The starting design was an antibody Fv set against a protease inhibitor from Pseudonocardiaceae. It lay across several of the target's strands and their adjoining loops, with both chains taking part.

Target sequence: MELKVSDGPTGSVVARTRYLYCDPTGGNHPHGTGACHDLDVAHGNLESLPGAPGKPCPGLYAPVKVTALGDWRGQPVYFNRTYRNQCVLRISTGPVFQF

Starting design: VH: QVQLQQPGAELVKPGASVKVSCKASGYTSTLFWIYWVKQRPGQGLEWIGRIFPVFDYINYNQKFKGKATLTVDKSSSTAYMQLSSLTSEDSAVYYCAILILGRSELKEYWGQGTSVTVSS VL: DIVMTQSQKFMSTSVGDRVSVTCKASQNVDDDLAWYQQKPGQSPKALIYSASTRYSGVPDRFTGSGSGTDFTLTISNVQSEDLAEYFCQQSNGESYTFGAGTKLELK

All structures and binding effects described here were predicted by computation, and none was measured. Residues are numbered sequentially along each chain, not by an antibody convention.

Heavy-chain Trp33, Phe52, Phe55 and Tyr57 gathered around target Leu69, with Phe55 also reaching target Pro76, Val77 and Tyr78. Heavy-chain Arg50 formed a salt bridge with target Glu2 while lying near the like charge of target Lys4. Heavy-chain Leu31 rested on target Gly70 and Asp71, and heavy-chain Leu106 shared target Tyr19 with light-chain Tyr49. Light-chain Asp30, Asp32 and Asn92 made polar contacts along the target from Ala15 to Arg18, and light-chain Ser50 hydrogen-bonded to target Asn28. Each mutant was built from, and compared with, the best design up to that point, called the baseline.

The light-chain mutation T53I, in CDR-L2, increased predicted affinity and was carried into the baseline. Threonine had made no steady contact with the target, whereas isoleucine lay against target Asn28. Light-chain Asp32 meanwhile stopped packing against target Thr17. The larger, nonpolar side chain probably helped by reaching a loop surface that threonine had left uncovered.

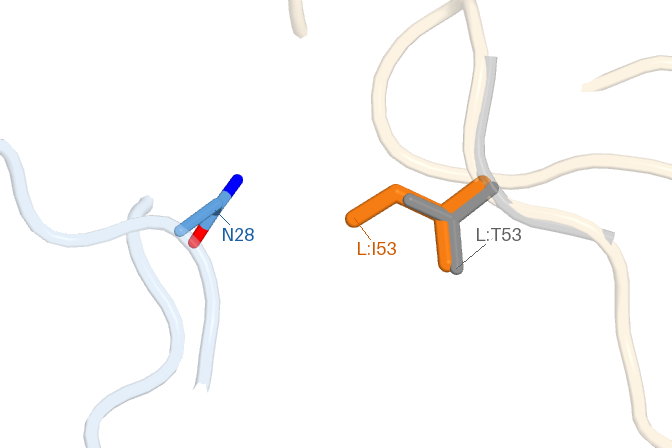
Light-chain T53I beside target Asn28, with the old side chain in gray, the new one in orange and the target in blue. Here and below, any dashes link polar atoms that lie close in one sampled model; the description keeps to bonds found in a majority of the models.

Heavy-chain W33F, in CDR-H1, gave a poorer predicted binder and was set aside. Phenylalanine still touched target Glu2 and Leu69, but it lacked the ring NH with which tryptophan had hydrogen-bonded to Glu2 in the baseline. Heavy-chain Phe55 also left Leu69. New contacts elsewhere, including two hydrogen bonds from the CDR-H3 backbone to target Tyr21, did not compensate, suggesting that tryptophan served as a donor as well as a packing surface.

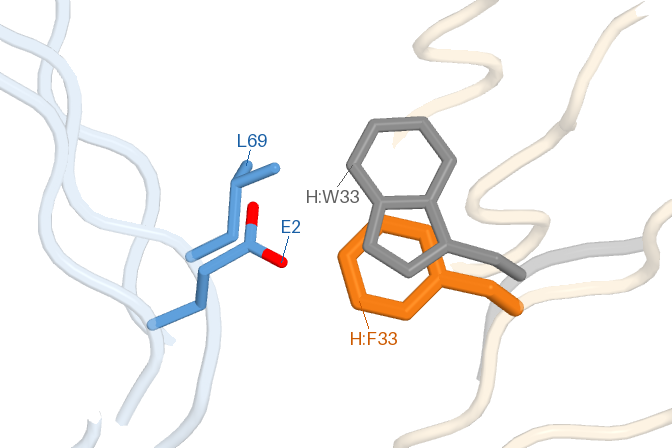
Heavy-chain W33F with target Glu2 and Leu69.

With light-chain Y96I, in CDR-L3, predicted affinity decreased, so tyrosine stayed. It had only grazed target Lys4, and isoleucine found no lasting partner. Although other light-chain residues gained hydrogen bonds, target Glu2 lost both its salt bridge with heavy-chain Arg50 and its packing with heavy-chain Trp33. The tyrosine may therefore have acted indirectly, supporting the heavy-chain side of the interface.

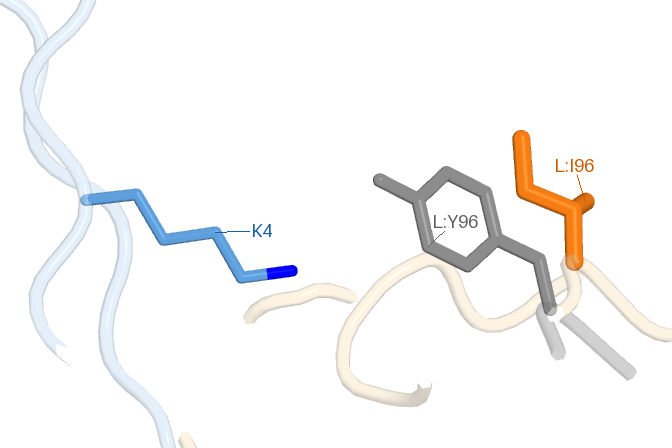
Light-chain Y96I near target Lys4.

The light-chain N92D mutant, also altered in CDR-L3, was predicted to bind far worse and was dropped. Asparagine had packed against target Val14 and made two hydrogen bonds to the backbone of target Ala15, one through its own backbone. Aspartate touched Ala15 and kept one bond, but lost the backbone pairing and the Val14 contact. The two residues are almost the same size, so the likely cause was the exchange of a neutral amide, able to donate hydrogen bonds, for a charged acceptor.

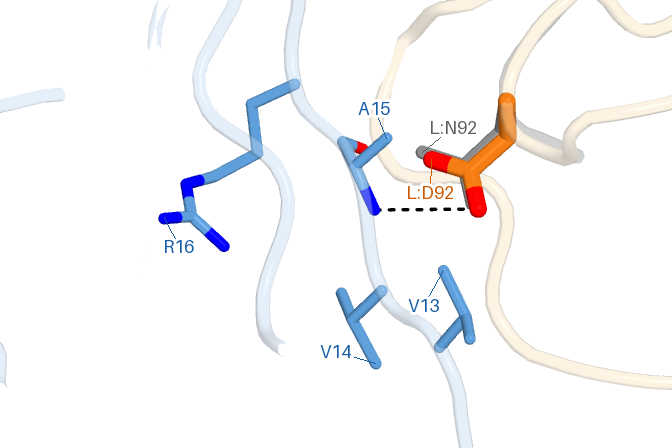
Light-chain N92D alongside target Val13, Val14, Ala15 and Arg16.

Light-chain I53Y decreased predicted affinity, and isoleucine remained in CDR-L2. Both side chains rested against target Asn28, so the contacts did not explain the difference. Merely reaching that residue was evidently not enough.

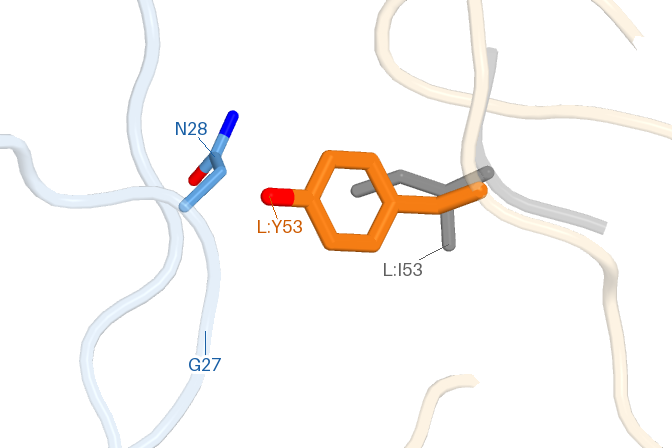
Light-chain I53Y with target Gly27 and Asn28.

Light-chain S50A, in the same loop, left predicted affinity essentially unchanged, and the baseline kept serine. Removing the hydroxyl removed a hydrogen bond to target Asn28, which alanine only brushed. That bond apparently contributed little, as often happens when water can satisfy the same polar groups.

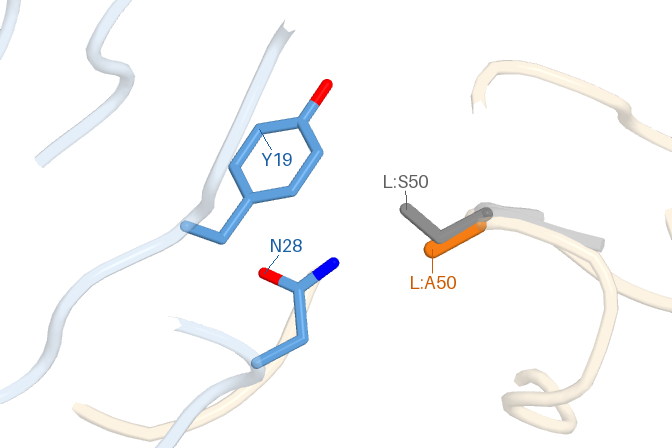
Light-chain S50A with target Tyr19 and Asn28.

The CDR-L3 mutation light-chain S91I produced a poorer predicted binder and was not kept. Serine had been in marginal contact with target Lys4 and Ala15, and isoleucine added only an equally faint touch on target Thr17. The extra bulk brought no firm packing, but the contacts offered no clear reason for the loss.

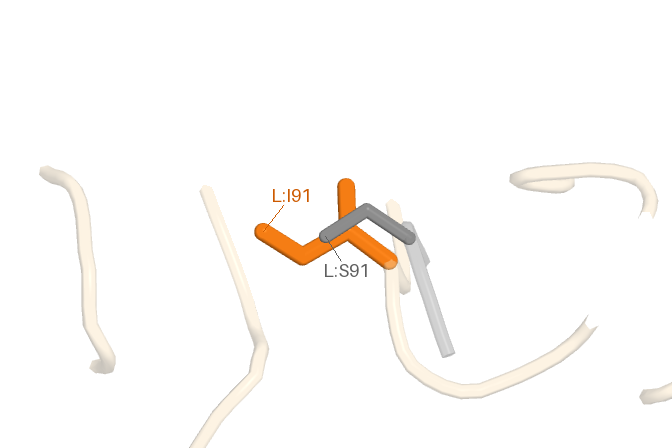
Light-chain S91I, with no target residue near enough to be drawn.

Light-chain D32T, in CDR-L1, sharply decreased predicted affinity and was discarded. Aspartate had lain against target Arg16 and hydrogen-bonded to the backbone of target Thr17, while threonine simply packed against Thr17. Light-chain Ile53 also lost target Asn28, and new hydrogen bonds from light-chain Asp31, Ser91 and Tyr96 did not make up the deficit. The mutation probably removed two useful features together, a negative charge beside an arginine and a well-placed backbone bond.

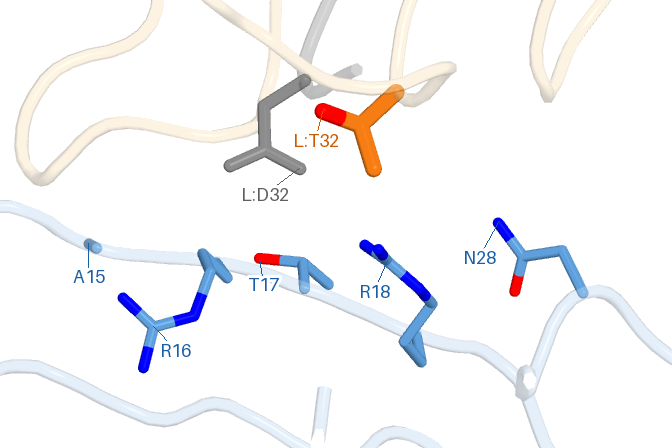
Light-chain D32T among target Ala15, Arg16, Thr17, Arg18 and Asn28.

In CDR-H3, heavy-chain L101M gave a much poorer predicted binder, leaving the baseline as it was. Leucine had skimmed target Glu2, Tyr19, Leu69 and Gly70. The longer methionine packed against target Met1, Glu2 and Gly70, but heavy-chain Trp33 lost both its hydrogen bond and its packing with Glu2, and heavy-chain Leu31 lost Gly70. Methionine seems to have made its contacts at the expense of more valuable ones.

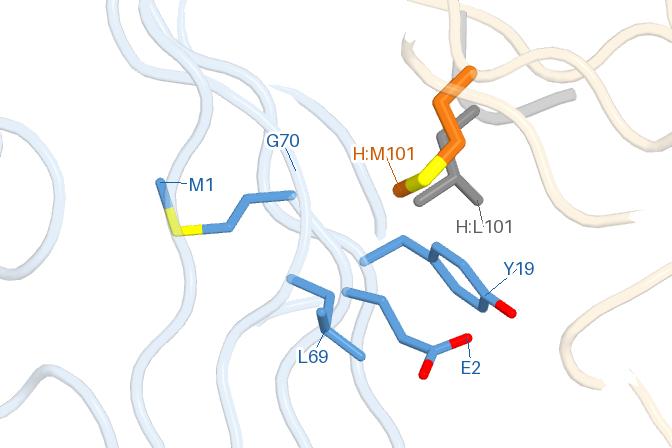
Heavy-chain L101M with target Met1, Glu2, Tyr19, Leu69 and Gly70.

The heavy-chain L106R mutant, changed further along CDR-H3, was predicted to bind far worse and was not adopted. Arginine preserved leucine's packing against target Tyr19, added a hydrogen bond to it, and bonded through its backbone to target Tyr21. Elsewhere, however, heavy-chain Trp33 stopped packing against target Glu2, light-chain Asp32 left target Arg16, and light-chain Asn92 lost its backbone pairing with target Ala15. Accommodating a long, charged side chain may have disturbed the fit of both chains.

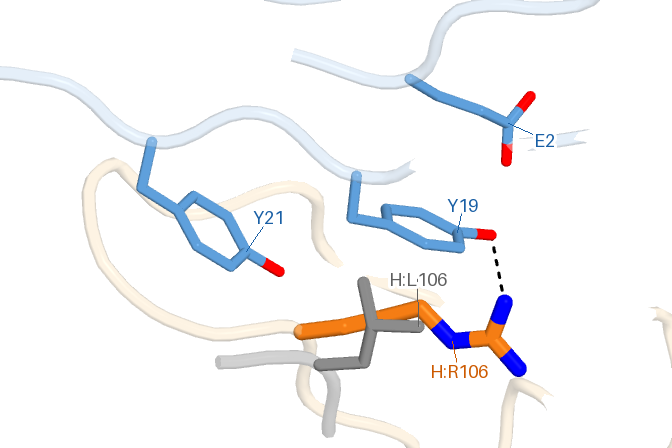
Heavy-chain L106R with target Glu2, Tyr19 and Tyr21.

Heavy-chain L106S also caused a large decrease in predicted affinity and was rejected. The contact with target Tyr19 disappeared, and the Fv took a different pose in which serine just reached target Lys55. A small polar residue presumably offered too little surface to hold the original arrangement.

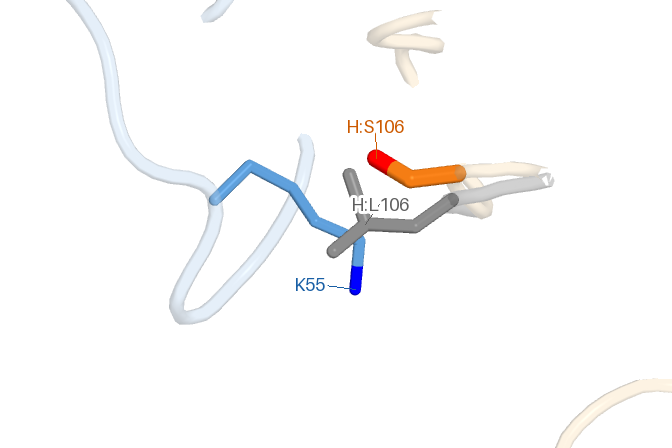
Heavy-chain L106S near target Lys55, with the old binder laid onto the new pose.

Heavy-chain L106F yielded a far poorer predicted binder, so leucine again stayed. The complex could not be modelled with confidence, leaving no reliable contacts to compare with leucine's packing against target Tyr19. Since phenylalanine is also nonpolar, the result hinted that size and shape mattered here along with hydrophobicity.

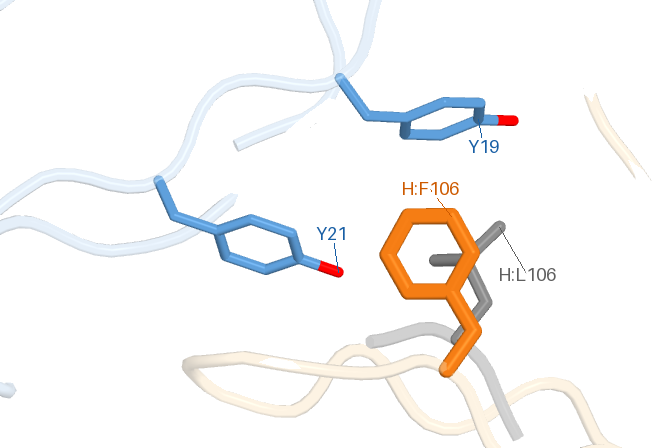
Heavy-chain L106F with target Tyr19 and Tyr21.

After heavy-chain F52L, in CDR-H2, the Fv was predicted to bind worse, and phenylalanine was retained. Leucine still met target Leu69, and a few packing contacts appeared elsewhere, but target Glu2 lost its interactions with both heavy-chain Trp33 and heavy-chain Arg50. The aromatic ring may have braced those neighbors in addition to covering Leu69.

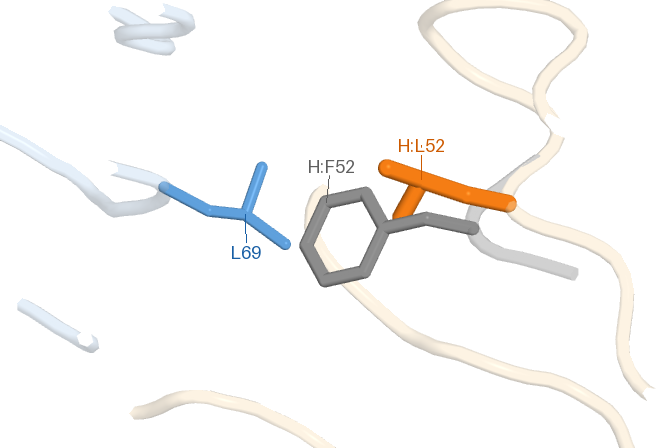
Heavy-chain F52L beside target Leu69.

Light-chain S50L, in CDR-L2, greatly decreased predicted affinity and went no further. Leucine traded serine's hydrogen bond for packing against target Tyr19 and Asn28, while light-chain Tyr49 and Ile53 lost their respective contacts with those same residues. Because alanine had given up the hydrogen bond at no evident cost, crowding was the more plausible explanation.

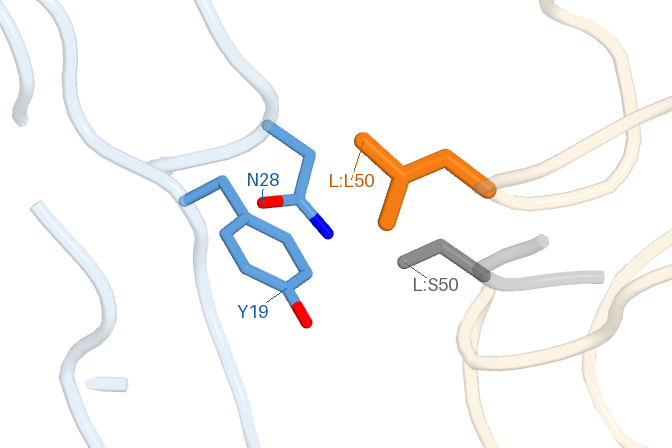
Light-chain S50L with target Tyr19 and Asn28.

The light-chain D32N mutant was a poorer predicted binder, and CDR-L1 kept its aspartate. Asparagine preserved the hydrogen bond to the backbone of target Thr17 but packed against that residue instead of target Arg16. Light-chain Asp30 left Arg16 too, among other lost contacts. The penalty was smaller than with threonine, consistent with the charge and the backbone bond each making a contribution.

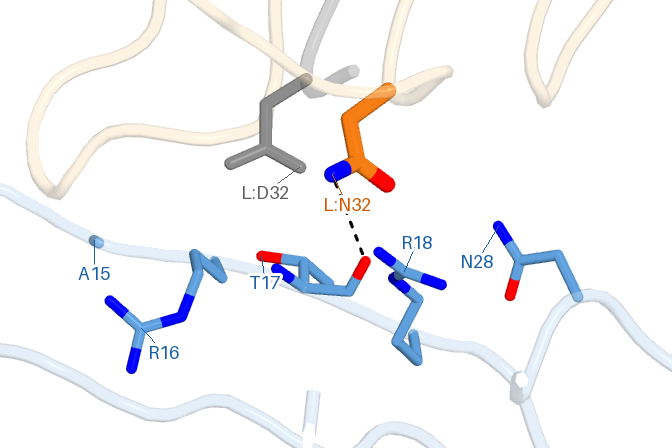
Light-chain D32N among target Ala15, Arg16, Thr17, Arg18 and Asn28.

The heavy-chain L31S mutant, altered in CDR-H1, was a better predicted binder and became the baseline. Leucine had rested against target Gly70 and Asp71, whereas serine kept the Gly70 contact and hydrogen-bonded to Asp71. Heavy-chain Val54 and Leu101 gained packing against target Pro76 and Tyr19, respectively, although heavy-chain Phe55 left target Leu69. Either the new bond or the removal of nonpolar bulk beside an acidic loop could have accounted for the gain.

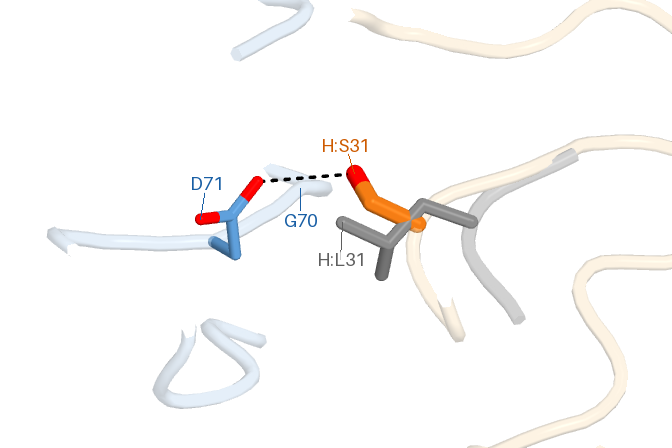
Heavy-chain L31S with target Gly70 and Asp71.

With heavy-chain S31A, predicted affinity stayed about level, and serine remained. Alanine touched target Gly70 and Asp71 without the hydrogen bond. This suggested that serine's advantage over leucine came mainly from its small size.

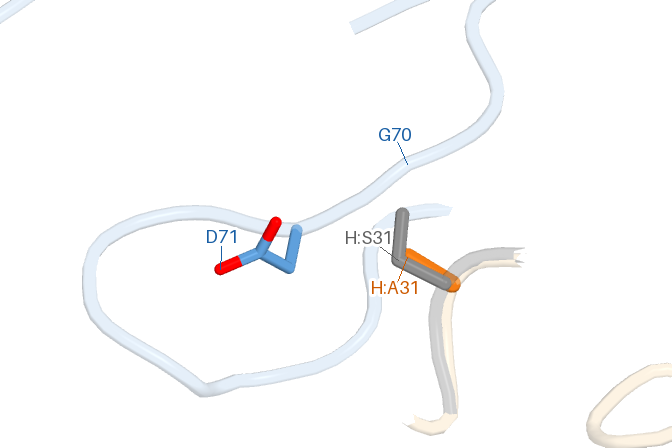
Heavy-chain S31A with target Gly70 and Asp71.

Heavy-chain Y57V, in CDR-H2, made no appreciable difference to predicted affinity and was not carried forward. Valine lay against target Leu69 and Tyr78 just as tyrosine had. A modest nonpolar side chain appeared sufficient for that patch.

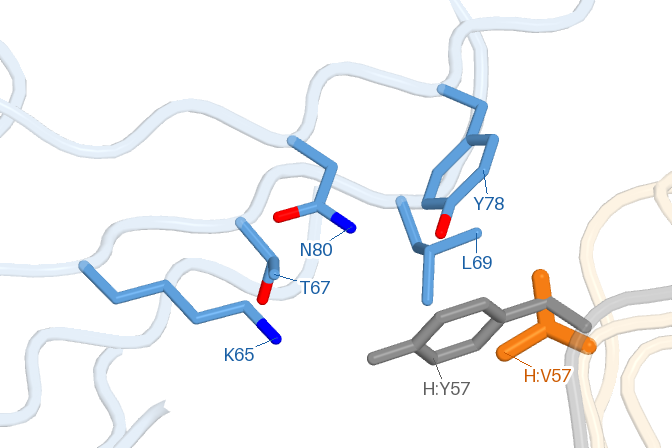
Heavy-chain Y57V with target Lys65, Thr67, Leu69, Tyr78 and Asn80.

The best design overall combined light-chain T53I with heavy-chain L31S and was predicted to bind far better than the starting design.

Final design: VH: QVQLQQPGAELVKPGASVKVSCKASGYTSTSFWIYWVKQRPGQGLEWIGRIFPVFDYINYNQKFKGKATLTVDKSSSTAYMQLSSLTSEDSAVYYCAILILGRSELKEYWGQGTSVTVSS VL: DIVMTQSQKFMSTSVGDRVSVTCKASQNVDDDLAWYQQKPGQSPKALIYSASIRYSGVPDRFTGSGSGTDFTLTISNVQSEDLAEYFCQQSNGESYTFGAGTKLELK

Its interface was modelled with confidence. It retained most of the starting contacts and included hydrogen bonds from light-chain Tyr96 to target Lys4 and from the backbone of heavy-chain Leu106 to target Tyr21. Light-chain Ile53 was no longer among the steady contacts, so its packing against target Asn28 remained a tentative explanation for its benefit.

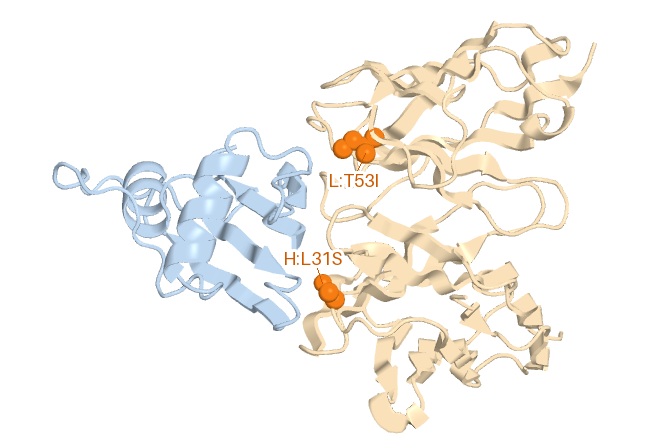
The whole final complex, with the target in pale blue, the binder in pale orange and the side chains that differ from the start as orange spheres.

Taken together, the predictions favored a binder that held three parts of this target at once. Around target Glu2 and Leu69, they favored a hydrogen-bonding tryptophan at heavy-chain 33 and phenylalanine at heavy-chain 52, with the heavy-chain Arg50 salt bridge intact and tyrosine at light-chain 96. At target Tyr19, they strongly preferred leucine at heavy-chain 106 to the charged, small or aromatic alternatives tried. Along target Val14 to Arg18, they favored an acid at light-chain 32 and a neutral amide at light-chain 92, both bonded to the target backbone.

Beyond these anchors, the predictions favored small residues at heavy-chain 31 and light-chain 50, where serine and alanine served about equally, and isoleucine at light-chain 53. Heavy-chain 57 accepted either tyrosine or valine. The changes to avoid were added bulk at light-chain 50 or 91, methionine for leucine at heavy-chain 101, and, more generally, new contacts that came at the cost of the established ones with target Glu2, Ala15 and Arg16.